User: I have a nanobody designed against a C2 domain-containing protein from Trichonephila, possibly just one domain of it. How does it sit?

Target: MGRIFFVVYYENQEEKLHLFIKEVAFIQGRTGVTKIRNPFIRIYLLPQGKIFATTKVHFETLSPEYNEKFSEKILYHELEKTFLRFLLCDKMDDETYVSFGHVTVPLTEKNMRRNKMTWRDFERH

Starting nanobody: QVQLQESGGGLVQAGGSLRLSCAVSGITISDFNMYWYRQAPGKQRELVAIIPDDGPPAYADSAKGRFTISRDNTKNTVYLQMDNLKPEDTAVYYCNAGLYLDNYWGQGTQVTVSS

A model of the two together, with the target as the first chain:
């Protein structure tokens, strides 16, 4: 469905969760006539349901390189119960969008290493 | 200084095979996600294969089942085995090493597949 590459880490001094979205590789194209997509990612914090960030839209690609950084304040003790949820979205010609894939990442120390590019495969909805 | 040098390209008949190599110096490839891209004349560069430093490879649909990316960390070298080649595979193939803030490219090797 597509593989997301990202870095996520927590900064204790400023109490911030940092997220760097590098790229998504090999997105599955649209079924039907046109195979290409206009992909972007919506990122949520769960279980709160709060939107954390939205990437820019890349047009006519199945392997977008975002290179985007995001940060938000979050208390350290809340991290143990928090998940990042990535929604893989496609911007349509009429300016609407559809979500076609997802992946949820627990914010554990294993997954939050400042110098380590993490990857996950998107799951179909 | 970081250098990536591709080799193994050439002229081959359709249905044939080539093995591309990317010899890397100046960095340790085991720390990097390694990539193969290609660019045909008049077309945009496209990603063909990825091998992450700690996970399984992934491929473009056009390459699945025919191409295999691999690495030999002891030789600091990345490979692309290309089987059942088609004229559509004709392109310059580039090796790439990317991490969070670092992004290094090779010079490319020409692959030409005749019908």
């Amino acid at each position: 469905m597509g593989r997301i590459f990202f870095v996520v880490y927590y900064e204790n001094q400023e109490e911030k969760l940092h997220l760097f979205i590098k790229e998504v590789a090999f997105i599955q194209g649209r079924t039907g006539v046109t195979k290409i997509r206009n992909p972007f990612i919506r990122i949520y914090l769960l279980p709160q349901g709060k939107i954390f960030a939205t990437t820019k839209v890349h047009f006519e690609t199945l392997s977008p390189e975002y290179n985007e950084k995001f940060s938000e304040k979050i208390l350290y003790h809340e991290l143990e119960k928090t998940f990042l949820r990535f929604l893989l979205c496609d911007k349509m010609d009429d300016e609407t969008y559809v979500s076609f894939g997802h992946v949820t990442v627990p914010l554990t120390e294993k997954n939050m290493r400042r110098n380590k590019m993490t990857w996950r495969d998107f799951e179909r909805h | 200084q970081v250098q990536l040098q591709e080799s193994g390209g050439g002229l081959v008949q359709a249905g044939g095979s080539l093995r591309l190599s990317c010899a890397v110096s100046g960095i340790t490839i085991s720390d990097f996600n390694m990539y193969w891209y290609r660019q045909a004349p008049g077309k945009q560069r496209e990603l063909v294969a990825i091998i992450p430093d700690d996970g399984p490879p992934a491929y473009a649909d056009s390459a699945k089942g025919r191409f295999t990316i691999s690495r030999d960390n002891t030789k600091n070298t990345v490979y692309l085995q290309m089987d059942n080649l088609k004229p559509e595979d004709t392109a310059v193939y580039y090796c790439n090493a990317g991490l969070y803030l670092d992004n290094y490219w090779g010079q490319g090797t020409q692959v030409t597949v005749s019908s």

Reply: All structures and binding effects here are computer predictions, not laboratory measurements. Numbering runs sequentially along each chain, not by an antibody scheme.

The nanobody lies across target strands and neighbouring loops. Its N33, I50 and P52 meet target F5, while its L47, I50, A58 and A60 surround target F26. In CDR2, D53 and D54 form salt bridges with target K116, and P52, D54 and P56 contact target W119. P56 also makes a backbone hydrogen bond to target R3. CDR1's Y35 hydrogen-bonds to target E23, and CDR3's Y100 rests against target F20.

User: Tell me whether the nanobody replacement A58T is predicted to bind better or worse than this first incumbent.

Reply: Better. In CDR2, A58 touches target F26, whereas threonine reaches both F26 and R3. Its small branched side chain probably fills spare room between them. Nanobody L101 also gains contact with target F20. This design becomes the incumbent.

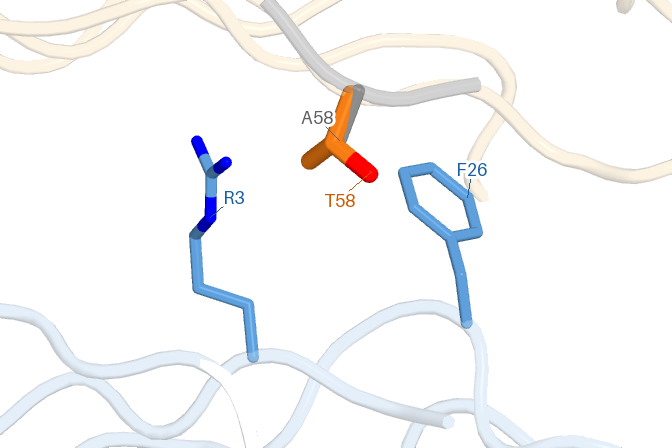
A58T beside target R3 and F26, with the old side chain gray, the new one orange and target residues blue. In every panel, a dashed line is a polar contact in that particular model; the text follows the consensus of the predictions, so the two can differ.

User: Is predicted binding worse or better with P52M+D54S?

Reply: Far worse, with no reliable placement on the target. Methionine needs more room than proline beside target W119, and serine gives up the charge that pairs D54 with target K116. Either could be responsible.

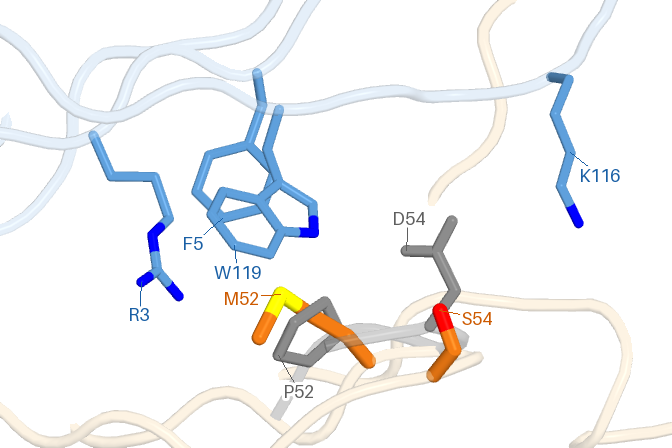
P52M+D54S with target R3, F5, K116 and W119.

User: Is G55D expected to be a gain-of-affinity replacement?

Reply: No, predicted affinity falls sharply, and the pose becomes uncertain. G55 only grazes target W119, so lost contact explains little. This CDR2 turn may need glycine's backbone freedom, or may not tolerate a third consecutive aspartate.

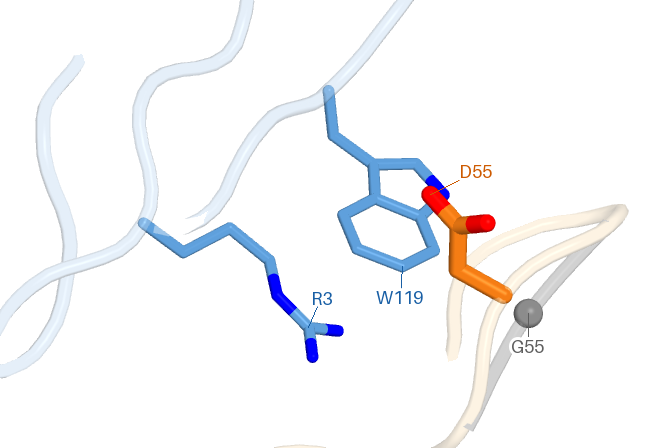
G55D laid onto the incumbent's pose, near target R3 and W119.

User: What happens to binding in the P52L+P57Y design?

Reply: It likely goes down steeply, and no convincing complex emerges. P52 leans on target W119, while P57 skims target R3. Removing both prolines could loosen CDR2, and the larger side chains could crowd it.

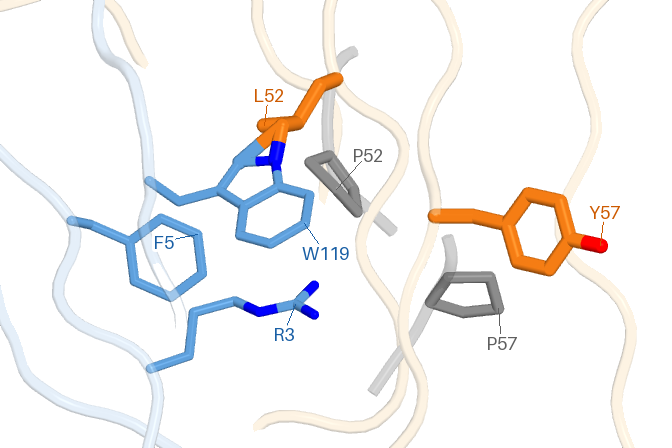
P52L+P57Y with target R3, F5 and W119.

User: Is P56S+L99N predicted to be the better binder here?

Reply: Yes, predicted better. Serine keeps proline's backbone hydrogen bond to target R3 and its contact with W119. In CDR3, position 99 trades a faint touch on target N115 for faint ones on K22 and M117. Nanobody D54 settles against W119 but loses its salt bridge, and L101 leaves target F20. These shifts don't clearly explain the gain, but both replacements enter the incumbent.

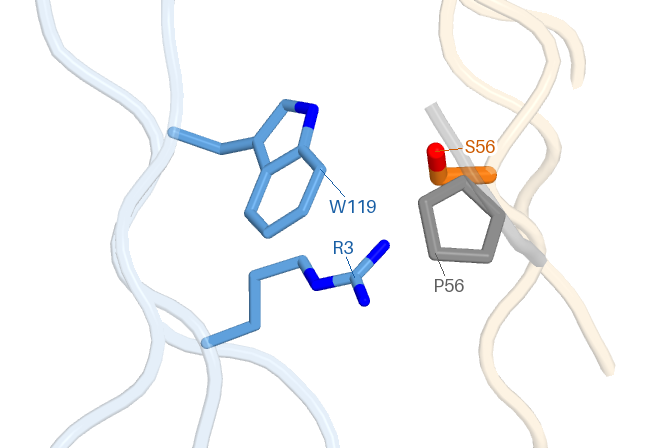
P56S with target R3 and W119.

User: Tell me whether Y59M+N99D should bind better or worse than that incumbent.

Reply: Worse, by prediction. CDR2 position 59 brushes target F26 either way, and D99 keeps only the light touch on target M117. Nanobody Y37 gains a hydrogen bond to target E65, but D54 no longer nestles against W119, which may matter more.

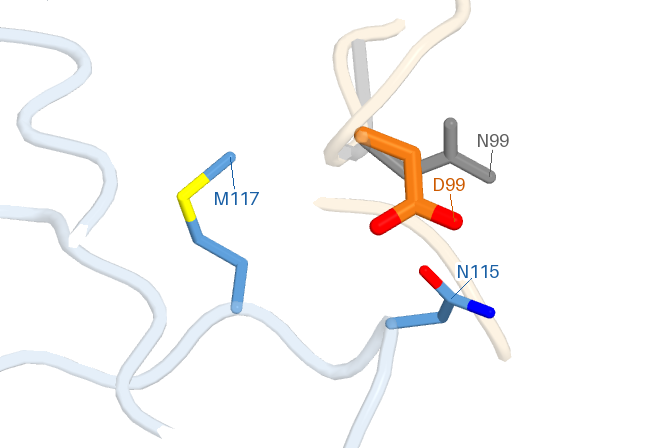
N99D with target N115 and M117.

User: Is modelled binding worse or better with Y59F+N99E?

Reply: Far worse. E99 gains a salt bridge to target K116 and firmer contact with M117, while F59 still just grazes F26. However, nanobody D54 and S56 both lose their packing against target W119. The new charge pair may come at the expense of CDR2's seating.

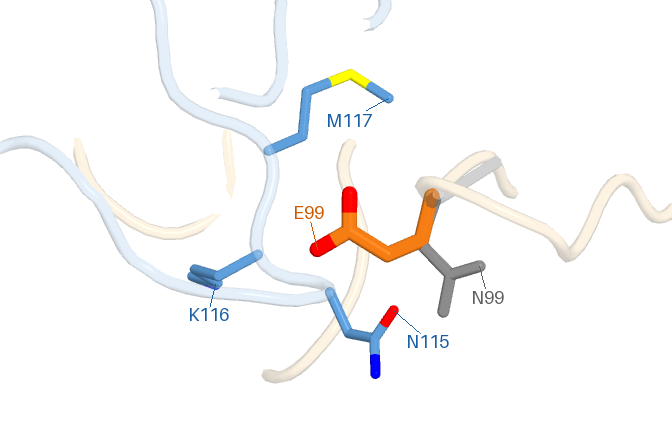
N99E with target N115, K116 and M117.

User: Is I50F a predicted gain-of-affinity replacement?

Reply: No, it greatly reduces predicted affinity, leaving no dependable pose. I50, at the base of CDR2, fits against target F5 and F26. A rigid aromatic ring is probably the wrong size or shape for that space.

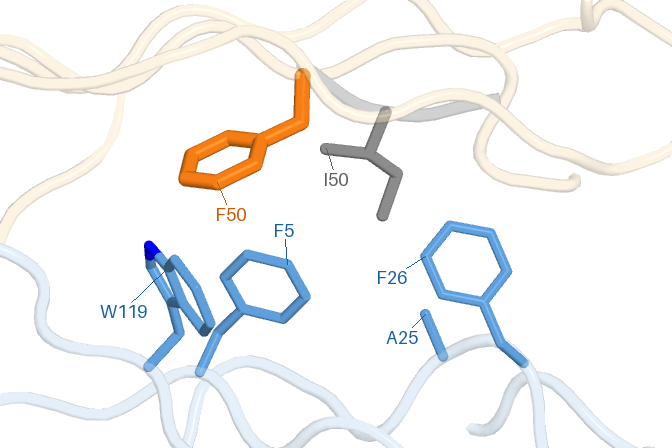
I50F with target F5, A25, F26 and W119.

User: What happens to binding with Y35I+P57R?

Reply: It likely drops a long way, and the docking becomes unreliable. Isoleucine cannot make Y35's hydrogen bond to target E23, and arginine puts a positive charge near target R3, which P57 hardly touches. Both are plausible costs.

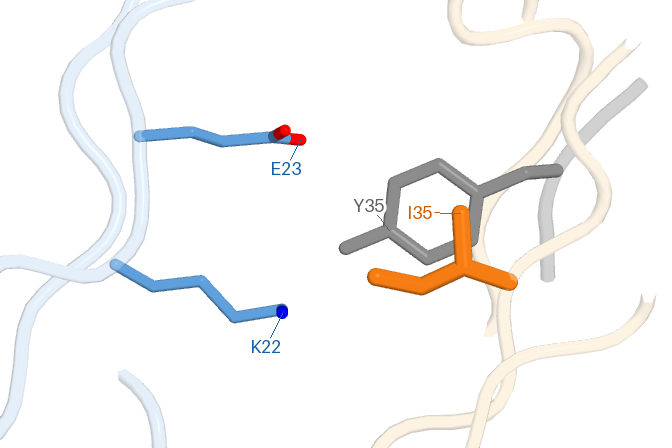
Y35I with target K22 and E23.

User: Is the Y59T+Y100G design predicted to be the better binder?

Reply: No, predicted much worse, without a trustworthy pose. In the incumbent, Y100 lies against target V7, F20 and N115, and glycine removes that whole side chain. This seems the likelier cause, since Y59 scarcely meets target F26, but the effects aren't separated.

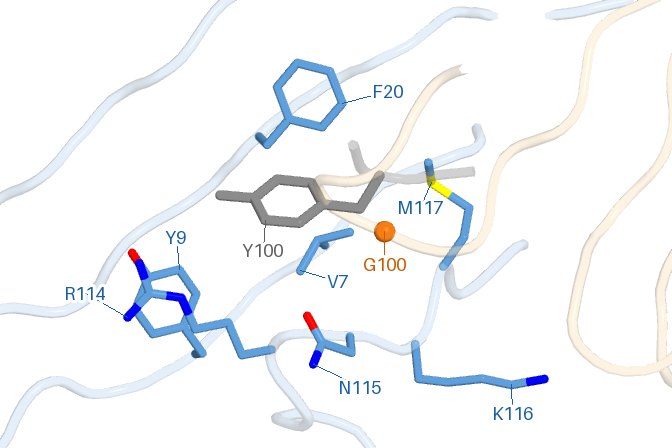
Y100G with target V7, F20, N115 and their neighbours.

User: Tell me whether P52A+Y100H is expected to bind better or worse than the incumbent.

Reply: Better. Histidine keeps tyrosine's contacts with target V7, F20 and N115 and adds a hydrogen bond to N115, so a smaller polar ring appears to suit this spot. A52 touches target F5 and W119 more lightly than proline. Nanobody S56 now bonds to target R3 through its side chain instead of its backbone, and I50 eases off F26. The pair shares the credit and joins the incumbent.

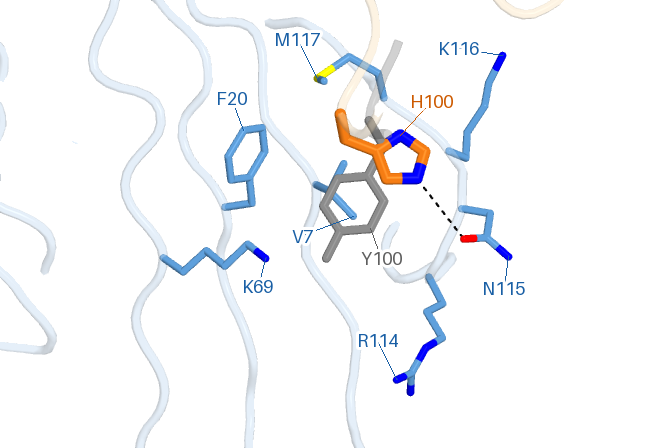
Y100H with target V7, F20, N115 and their neighbours.

User: Is computed binding worse or better with I50L+G98I?

Reply: Far worse, and no pose is credible. Leucine moves the branch of a side chain that sits against target F5, while isoleucine adds bulk in CDR3 where G98 just clears target K22. Either could spoil a close fit.

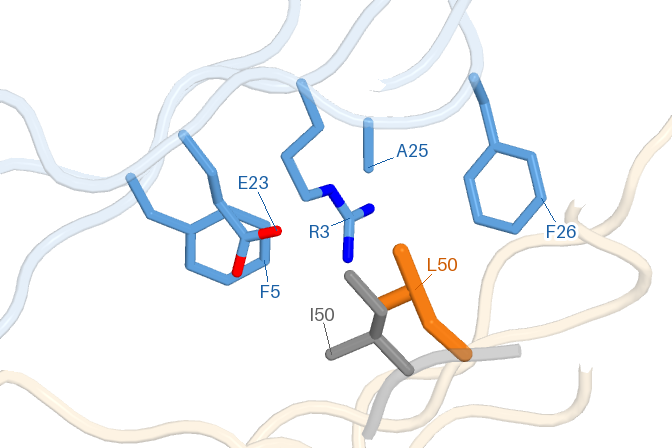
I50L with target R3, F5, E23, A25 and F26.

User: Is D54N+Y59M expected to gain affinity?

Reply: No, predicted affinity drops heavily, with no settled pose. D54 rests on target W119 and hydrogen-bonds to it, and asparagine's amide may be a poorer partner than the carboxylate. Y59M, at the edge of target F26, appears earlier in a design that keeps its pose. That points toward D54N without proving it.

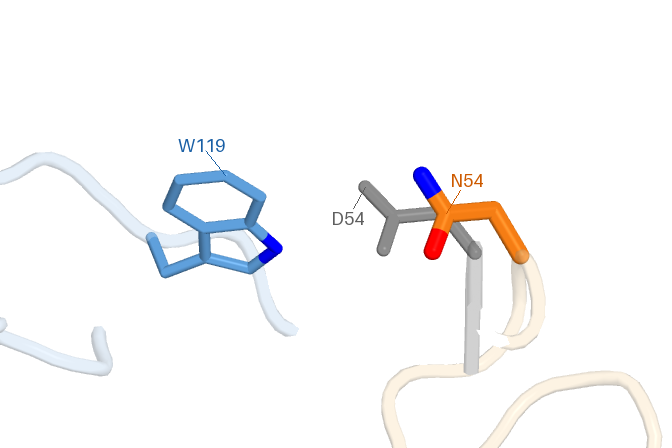
D54N with target W119.

User: What happens to binding with D54Y+T58S?

Reply: It likely goes down. Y54 spreads over target K116, T118 and W119, hydrogen-bonding to the last two, and nanobody I50 regains F26. But S58 keeps only target F26, losing threonine's contact with R3, and nanobody S56 comes off W119. The large ring may displace its neighbours, or threonine's methyl may be missed.

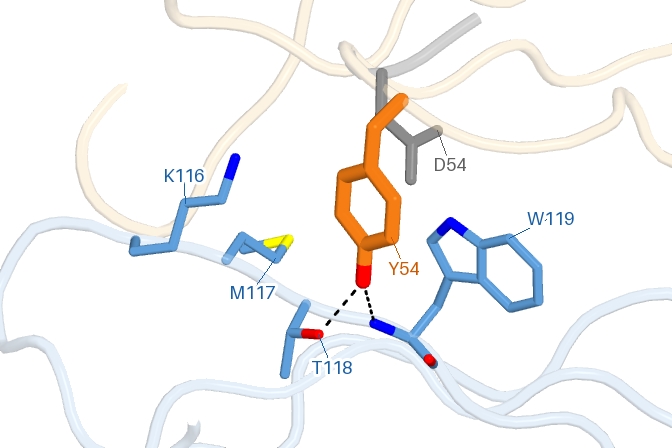
D54Y with target K116, M117, T118 and W119.

User: Is D53V+D54E predicted to be the better binder?

Reply: No, predicted worse. E54 preserves aspartate's hydrogen bond and packing with target W119, but V53 loses the salt bridge to target K116 and finds no lasting contact. The missing charge pair is the simplest explanation, though glutamate's extra length could contribute.

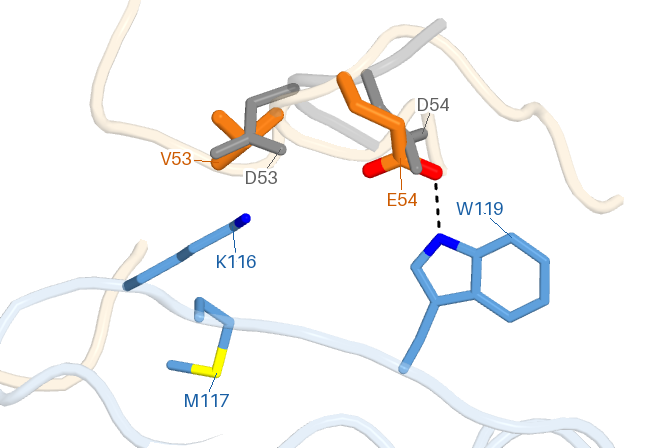
D53V+D54E with target K116, M117 and W119.

User: Tell me whether S56A is modelled as binding better or worse than the incumbent.

Reply: Worse. Alanine still touches target W119 but lacks the hydroxyl that bonds to target R3. Nanobody T58 switches from packing against R3 to hydrogen-bonding with it, apparently without making up the loss. This lone replacement suggests that serine's hydroxyl matters.

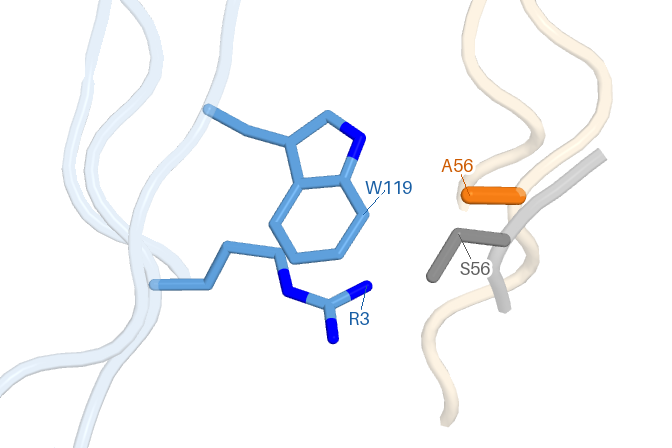
S56A with target R3 and W119.

User: Is predicted binding worse or better with A52V+T58M?

Reply: Far worse. V52 presses more firmly on target F5, M58 retains R3 and F26, and nanobody L47 and I50 gain contact with target S63 and F26, respectively. Yet nanobody D54 loses its hydrogen bond to W119, and S56 loses both R3 and W119. The added bulk probably levers CDR2 away.

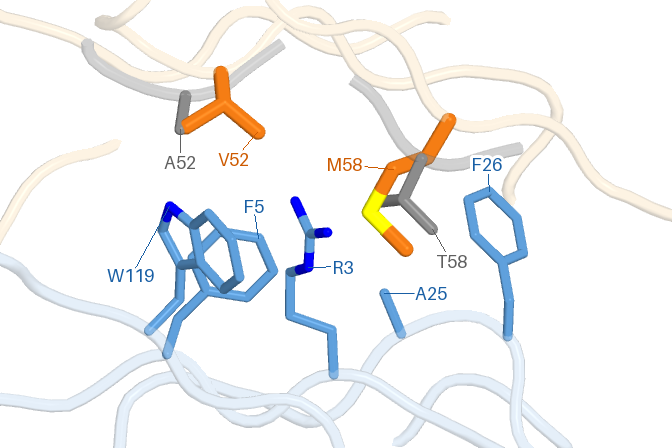
A52V+T58M with target R3, F5, A25, F26 and W119.

User: Which design comes out best overall?

Reply: The incumbent carrying P52A+P56S+A58T+L99N+Y100H. It is predicted to bind far better than the start, with a confidently modelled interface.

Final nanobody: QVQLQESGGGLVQAGGSLRLSCAVSGITISDFNMYWYRQAPGKQRELVAIIADDGSPTYADSAKGRFTISRDNTKNTVYLQMDNLKPEDTAVYYCNAGNHLDNYWGQGTQVTVSS

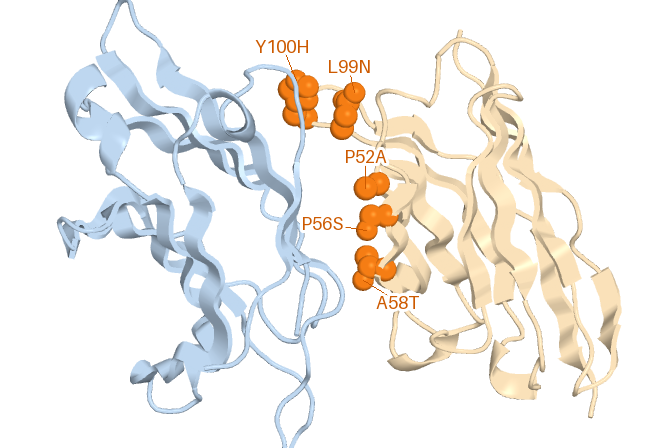
The final complex, with the target pale blue, the nanobody pale orange and side chains that differ from the start as orange spheres.

User: What does this target want from a binder?

Reply: The predictions favor a compact CDR2 seated against target R3 and W119. On the nanobody, that means a small residue at 52, aspartate at 54 for W119, glycine at 55, serine at 56 to hydrogen-bond with R3, and threonine at 58 spanning R3 and F26. D53 supplies the negative charge for target K116.

Around that loop, nanobody N33 and I50 cover target F5, L47 and A60 cover F26, and Y35 offers a hydroxyl to E23. At 100, the predictions favor a ring against target V7 and F20, with histidine also bonding to N115.

They disfavor an aromatic at 50 and a charged residue in place of G55. Designs with bulk at 52, an acid at 99 or no side chain at 100 also fare poorly, though each carries a second replacement. Above all, avoid adding contacts at the cost of CDR2's hold on target R3 and W119.